Designing a minibinder against a Cytobacillus horneckiae DUF2283 protein

The target was a DUF2283 domain-containing protein from Cytobacillus horneckiae, possibly just one domain of it.

Target sequence: MRNNYMTYDSDAAMGYIYLTEPGEHEIDCTDELVGNPDIILDVGKHVPIIGIELAGVAAEKLKYIADKDRIFSRKRSQDGREVYRFMLQEKKVVKAISFKEMNEVKFLFADEQFNDFIGLELDVDRYNF

The site lay across several strands and their neighboring loops and helical turns. It combined Met14, Tyr16, Tyr18 and two small alanines, Ala12 and Ala13, with many acidic residues, including Asp9, Asp38, Asp42, Glu53 and Glu60.

The starting binder, with 63 residues and three helices, was: MSEEEELEREFERLYDEFKREPNEESFAAFIAAGRAYFKFVGSNFREALRRFTRRRKSGLPLQ

Structure prediction before any mutation:
């Protein structure tokens, strides 16, 4: 049972967003999202993205999140799908991308160069929050 | 084994454990071990940790 959906350590400037139950899935690989070394994805072999490791400026945005155990809100995306949305910062979304063919998670950026990570959307049919 | 080597090995073990089972407990343990190790060797914690995770990520073996 998950107590928090995210953890952040200010001294380390490192955070983690948990997308699955702890220990439920084995990590198959880790990879940077769009070559951004501050966004490292933990990916399971036959499962969606397990969690997101954040560093640097992206991680520091987590220090202002007051409610660590309810960071996702149920929303309707622009294409009409129901999603769980978490915004690290309320800014206009410029890019929404997937990691490879894993369309059940969208990563939201406020810039076209993928430097300003501001949130994510999770397909409610694939994730249970 | 020296104290430095002991701290380094424990930090690396706990990072690998965190990546194997990401949760609040394993995150806190990994961070605490990193803080102890990098303090002992006199490194900047944020910079050294970021450099380590970047390198470890690219060389992470199948477990």

Every structure and binding outcome below was computed, and none was measured in an experiment. Each mutant was built from the best design so far and compared with it.

1. E21D with E24Y was predicted to diminish binding sharply, and the pair was dropped. The binder's Glu21, in helix 1, had rested against target Gly23, while Glu24, in helix 2, had hydrogen-bonded to target Asn4. The mutant could not be placed reliably on the target, and the effects of the shorter acid and the bulky ring could not be separated.

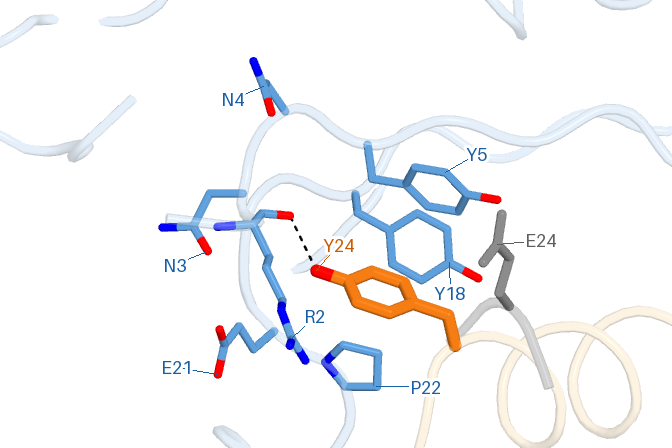
E24Y near target Asn4 and Tyr18, with the old side chain gray, the new one orange and target residues blue. The close-ups each come from a single predicted structure, whose polar contacts are dashed; the description keeps to bonds found in a majority of the models.

2. F45L was computed to be strongly unfavorable. Phe45, in the binder's helix 3, had lain against target Asp11 and Ala12, and with leucine there no dependable binding geometry emerged. In this version of the binder, the smaller side chain may have left too little support at that spot. Phe45 stayed for the time being.

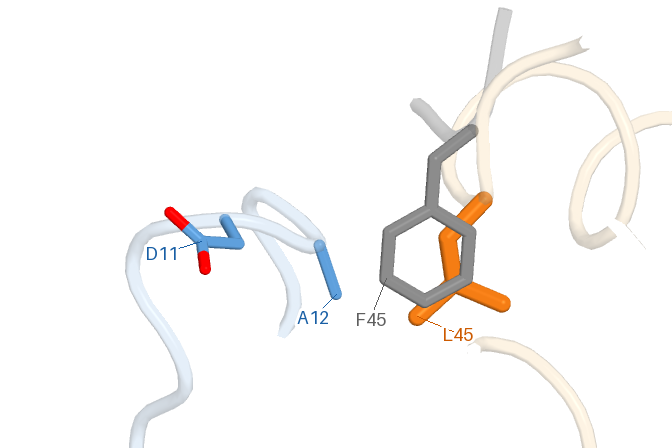
F45L beside target Asp11 and Ala12.

3. E24H was expected to reduce affinity greatly and was set aside. It left the placement of the binder uncertain, showing that a change at position 24 could do so alone. Both rings tried here may have lacked the reach and flexibility that let glutamate hydrogen-bond to target Asn4.

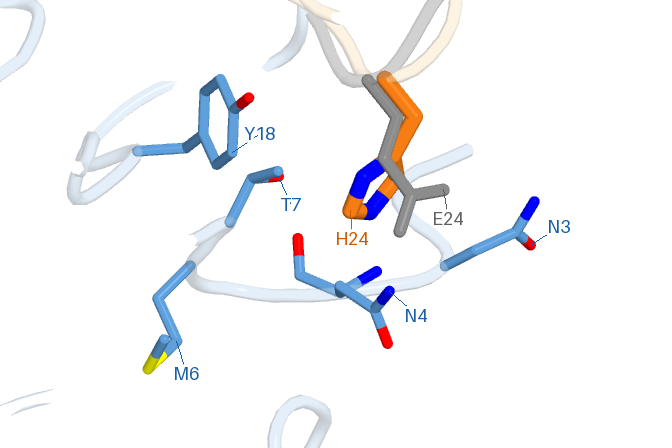
E24H near target Asn4, Thr7 and Tyr18.

4. Together, R46E and R50Y in helix 3 were predicted to diminish binding, so both arginines stayed. The binder's Arg46 had hydrogen-bonded to the backbone of target Ser10 and Asp11, touched Ala12 and Ala13, and formed a salt bridge with Glu60. Glutamate kept only the Ala13 contact. Tyr50 traded a salt bridge with target Asp38 for packing against Pro37 and Ala55. The binder's Tyr15 also lost its hydrogen bond to target Glu53, and Arg54 its contact with target Pro37. Removing positive charge opposite an acidic surface was a plausible cause.

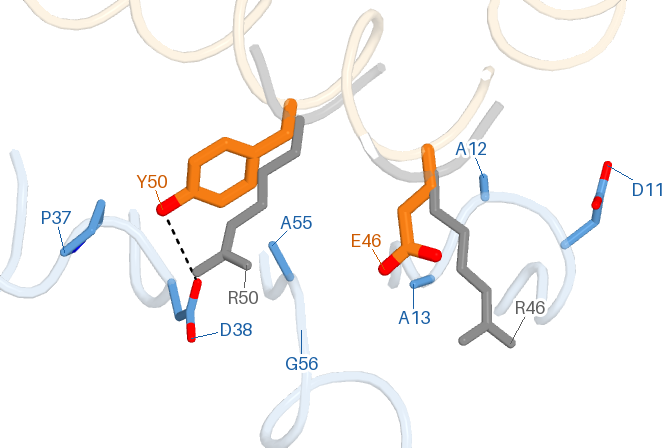
R46E and R50Y with target Asp11, Ala13, Pro37, Asp38 and Ala55.

5. A large drop in affinity was expected for F27R, which was rejected. The binder's Phe27, in helix 2, had spread across target Thr7, Asp9, Met14, Gly15 and Tyr16. Glycine leaves room for a flat ring to approach a strand closely. Arginine probably could not reproduce that fit, and no convincing complex was found.

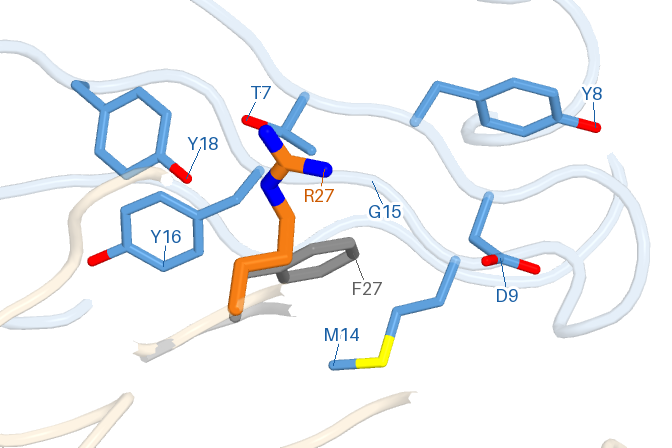
F27R over target Thr7, Asp9, Met14, Gly15 and Tyr16.

6. Combining I31K and K57L was computed to be highly unfavorable, and neither was kept. The binder's Ile31, in helix 2, had touched target Asp9 and Ala12. Lys57, in the C-terminal loop, had lain along target Ile40 and formed a salt bridge with Glu32. Either the new charge at 31 or the lost charge at 57 could have explained the mutant's unresolved position.

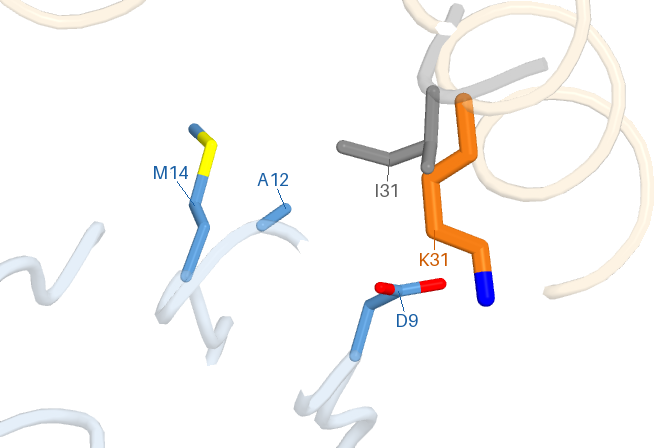
I31K near target Asp9, Ala12 and Met14.

7. Y15H was predicted to diminish binding severely and was discarded. Tyr15 had reached from the binder's helix 1 to hydrogen-bond with target Glu53. Histidine can also donate a hydrogen bond, but it is shorter and may not have spanned the gap. The model gave no trustworthy arrangement in which to check this.

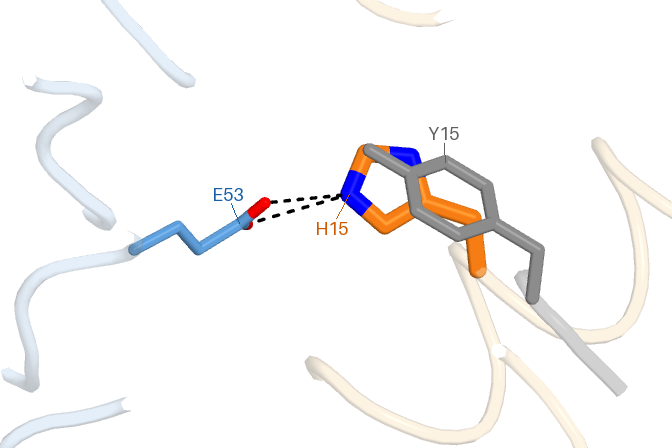
Y15H opposite target Glu53.

8. On its own, I31R was expected to reduce affinity steeply, so isoleucine remained. An arginine near target Asp9 might have offered a salt bridge, yet the binder found no well-defined position. Ile31's contacts with target Ala12 and Asp9 probably depended on a compact, nonpolar shape.

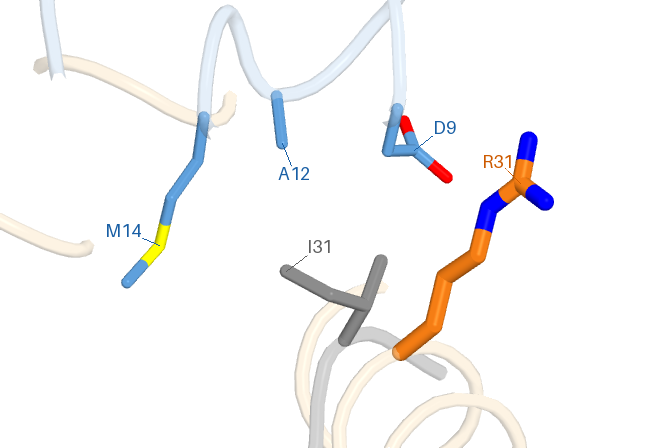
I31R beside target Asp9, Ala12 and Met14.

9. F18Y plus R46M was computed to be very unfavorable and went no further. The binder's Phe18, in helix 1, had rested on target Tyr16, and tyrosine added a hydroxyl there. Methionine at 46 could not supply arginine's backbone hydrogen bonds or its salt bridge to target Glu60. With no reliable complex to inspect, neither substitution could be singled out.

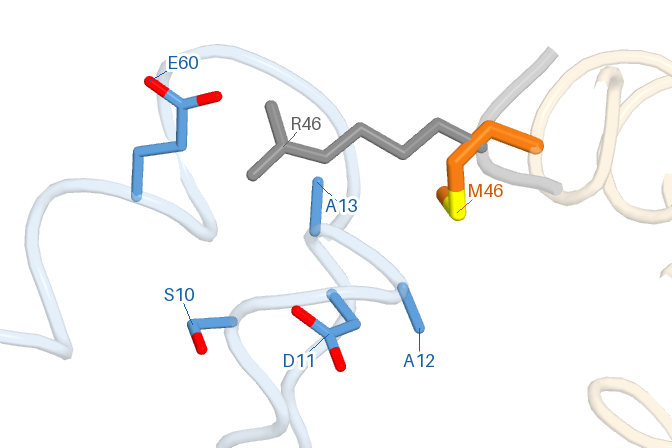
R46M near target Ser10, Asp11, Ala12, Ala13 and Glu60.

10. Pairing I31R with K57M was predicted to diminish binding heavily, and the pair was dropped. Methionine kept a long chain at binder position 57 but had no charge for target Glu32. The binding geometry was again uncertain, as with I31R alone, so little could be learned about position 57.

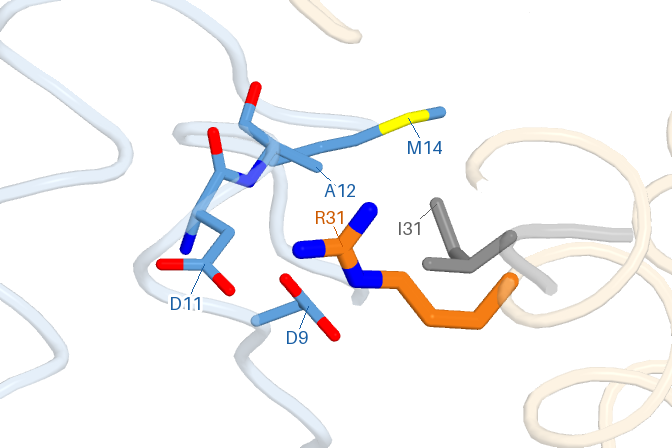
I31R with target Asp9, Asp11, Ala12 and Met14.

11. P22L with K57R, both in binder loops, was predicted to boost binding, and this mutant became the best design so far. Leu22 lay against target Tyr16 and Tyr18, as proline had. Arg57 gave up lysine's contacts with target Glu32 and Ile40 and only grazed Cys29, Thr30 and Asp31.

The binder also shifted. Its Ile31 now touched target Met14, while Tyr15 and Lys19 gained packing against target Glu53 and Asp42, respectively. Its Glu21 left target Gly23, Asn23 lost a backbone hydrogen bond to target Tyr18, and Phe45 moved off target Asp11. The gain may have come from this reseating, but neither substitution could be credited alone.

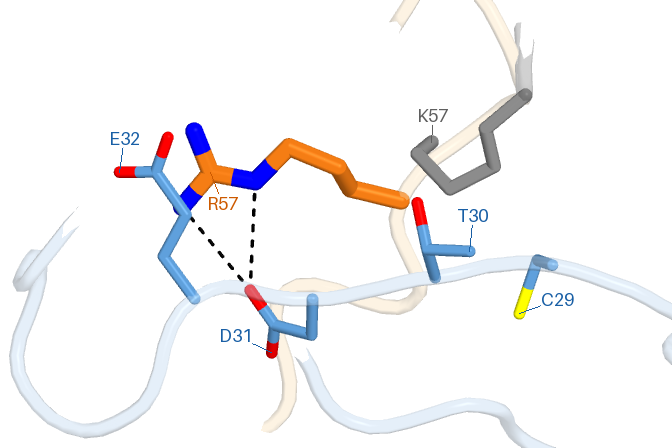
K57R near target Cys29, Thr30, Asp31 and Glu32.

12. F27L with F30N was expected to reduce affinity drastically and was not adopted. The binder's Phe27 had covered target Thr7, Asp9, Met14 and Gly15, and Phe30, a helical turn away, had also touched Met14. The mutant had no credible placement, perhaps because both rings had been stripped from this patch. Like arginine, leucine lacked a broad aromatic face at 27, though the polar Asn30 could have been responsible too.

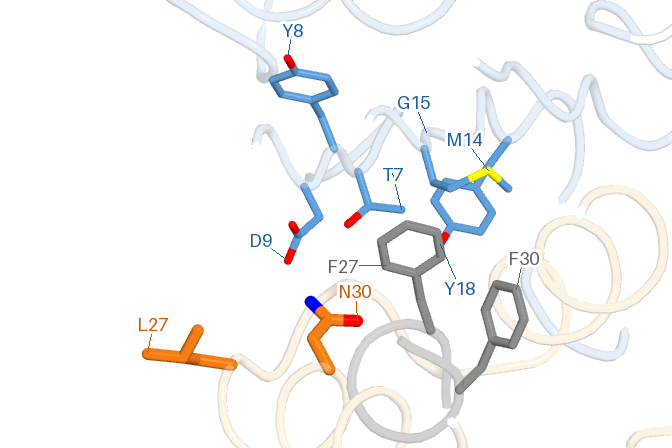
F27L and F30N with target Thr7, Asp9, Met14 and Gly15.

13. F45L, now in the binder carrying P22L and K57R, was computed to be favorable and was carried forward. Phe45 had been touching target Ala12 and Met14, whereas leucine touched only Ala12. The binder shifted again, and its Arg46 exchanged a salt bridge with target Asp38 for renewed contact with Ala12 and hydrogen bonds to the Ser10 and Asp11 backbone. The binder's Tyr15 lost its packing against target Glu53 but kept the hydrogen bond.

The smaller side chain may have let helix 3 settle into this arrangement. Given the opposite result in mutant 2, its value evidently depended on the rest of the binder.

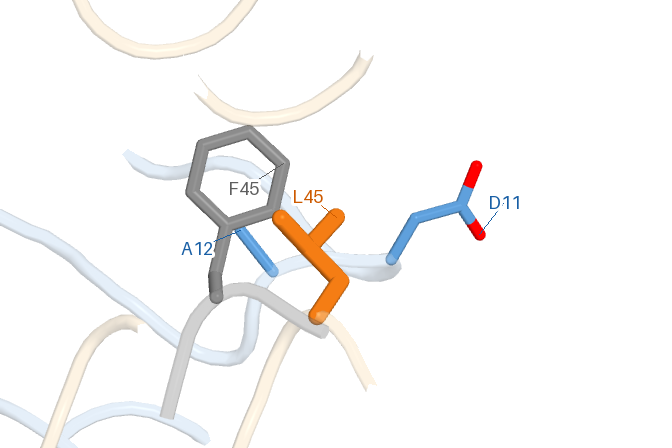
F45L next to target Asp11 and Ala12.

14. For Y15D, affinity was expected to fall greatly, and tyrosine was retained. Aspartate replaced the binder's hydrogen-bond donor to target Glu53 with a like charge, and no clear binding mode remained. Both aspartate and histidine are shorter than tyrosine, which suggested that reach mattered here.

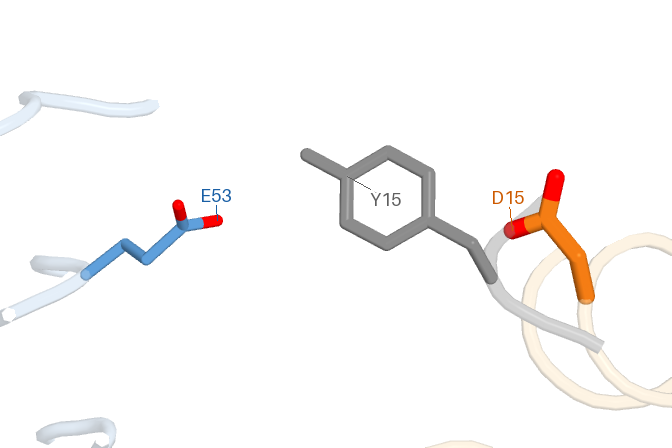
Y15D opposite target Glu53.

15. I31W was predicted to diminish binding markedly and was rejected. The binder's Ile31 by then sat against target Asp9, Ala12 and Met14. Tryptophan is hydrophobic but much larger, and the lack of a dependable complex suggested that it did not fit the space.

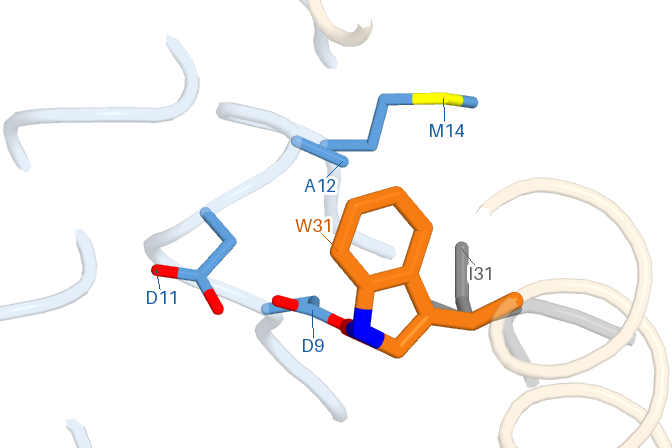
I31W among target Asp9, Asp11, Ala12 and Met14.

16. I31H was computed to be strongly unfavorable, leaving the best design so far unchanged. A smaller, polar ring facing target Asp9, Ala12 and Met14 also left the binder's position in doubt. Taken with the lysine, arginine and tryptophan mutants, this pointed to a snug site suited to a branched aliphatic side chain.

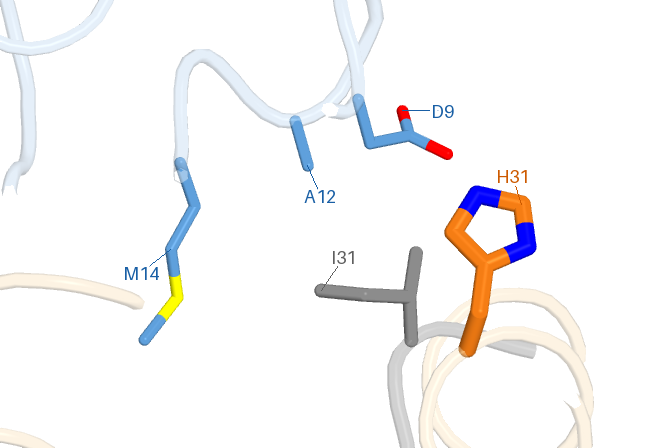
I31H facing target Asp9, Ala12 and Met14.

17. R50K with Q63N was predicted to leave binding about the same, and the pair was not kept. The binder's Lys50 preserved arginine's salt bridge to target Asp38 and its contact with Ala55. At the C-terminus, where glutamine had no consistent partner, Asn63 just brushed target Phe99, Lys100 and Glu101. The binder's Thr53 gained a hydrogen bond to target Glu53, and Arg57 gained a salt bridge to target Asp31 while leaving Ile40, with no clear net benefit.

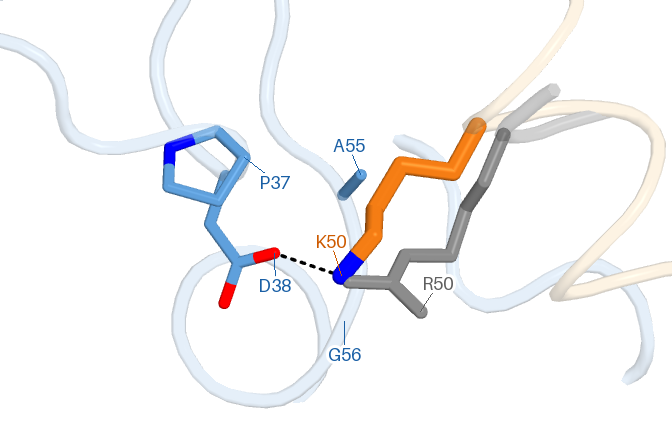
R50K near target Pro37, Asp38, Ala55 and Gly56.

The best design overall was mutant 13, carrying P22L, F45L and K57R. It was predicted to bind far better than the starting design, with a confidently modelled interface.

Final sequence: MSEEEELEREFERLYDEFKRELNEESFAAFIAAGRAYFKFVGSNLREALRRFTRRRRSGLPLQ

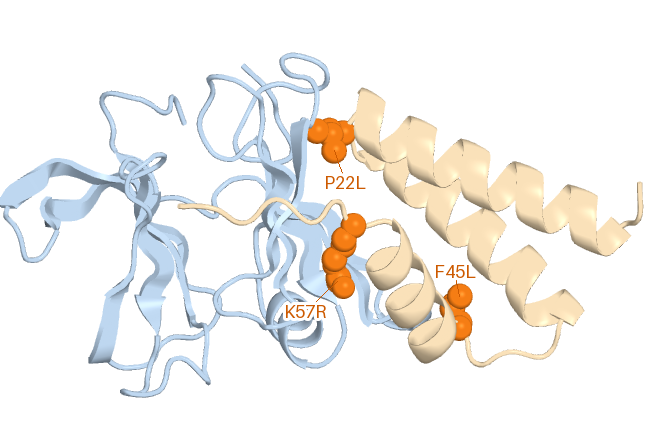
The final complex, with the target pale blue, the binder pale orange and the side chains that differ from the start as orange spheres.

The predictions favored a closely fitted nonpolar center: the binder's Phe27 over the target strands around Gly15, Phe30 against Met14, and a compact Ile31 against Asp9, Ala12 and Met14. Binder Phe18 and Leu22 covered target Tyr16 and Tyr18. Leu45 suited target Ala12, but only once Leu22 and Arg57 were present.

Around that center, the predictions favored long polar side chains. The binder's Tyr15 hydrogen-bonded to target Glu53, and Glu24 to target Asn4. Positive charges met the acidic rim, with binder Lys19 at target Asp42 and Glu53, Arg35 at Asp9, and either arginine or lysine at 50 facing Asp38. Binder Arg46 engaged target Glu60 and the Ser10 and Asp11 backbone. In the final model, binder Arg57 reached target Glu32, Ile40 and the Pro37 backbone.

The substitutions to avoid, according to these predictions, were charged or ring-shaped side chains at binder position 31, shorter ones at 15, rings at 24 and loss of the aromatic ring at 27. Removing the positive charge at 46, 50 or 57 also looked risky, although each was tested only alongside another substitution.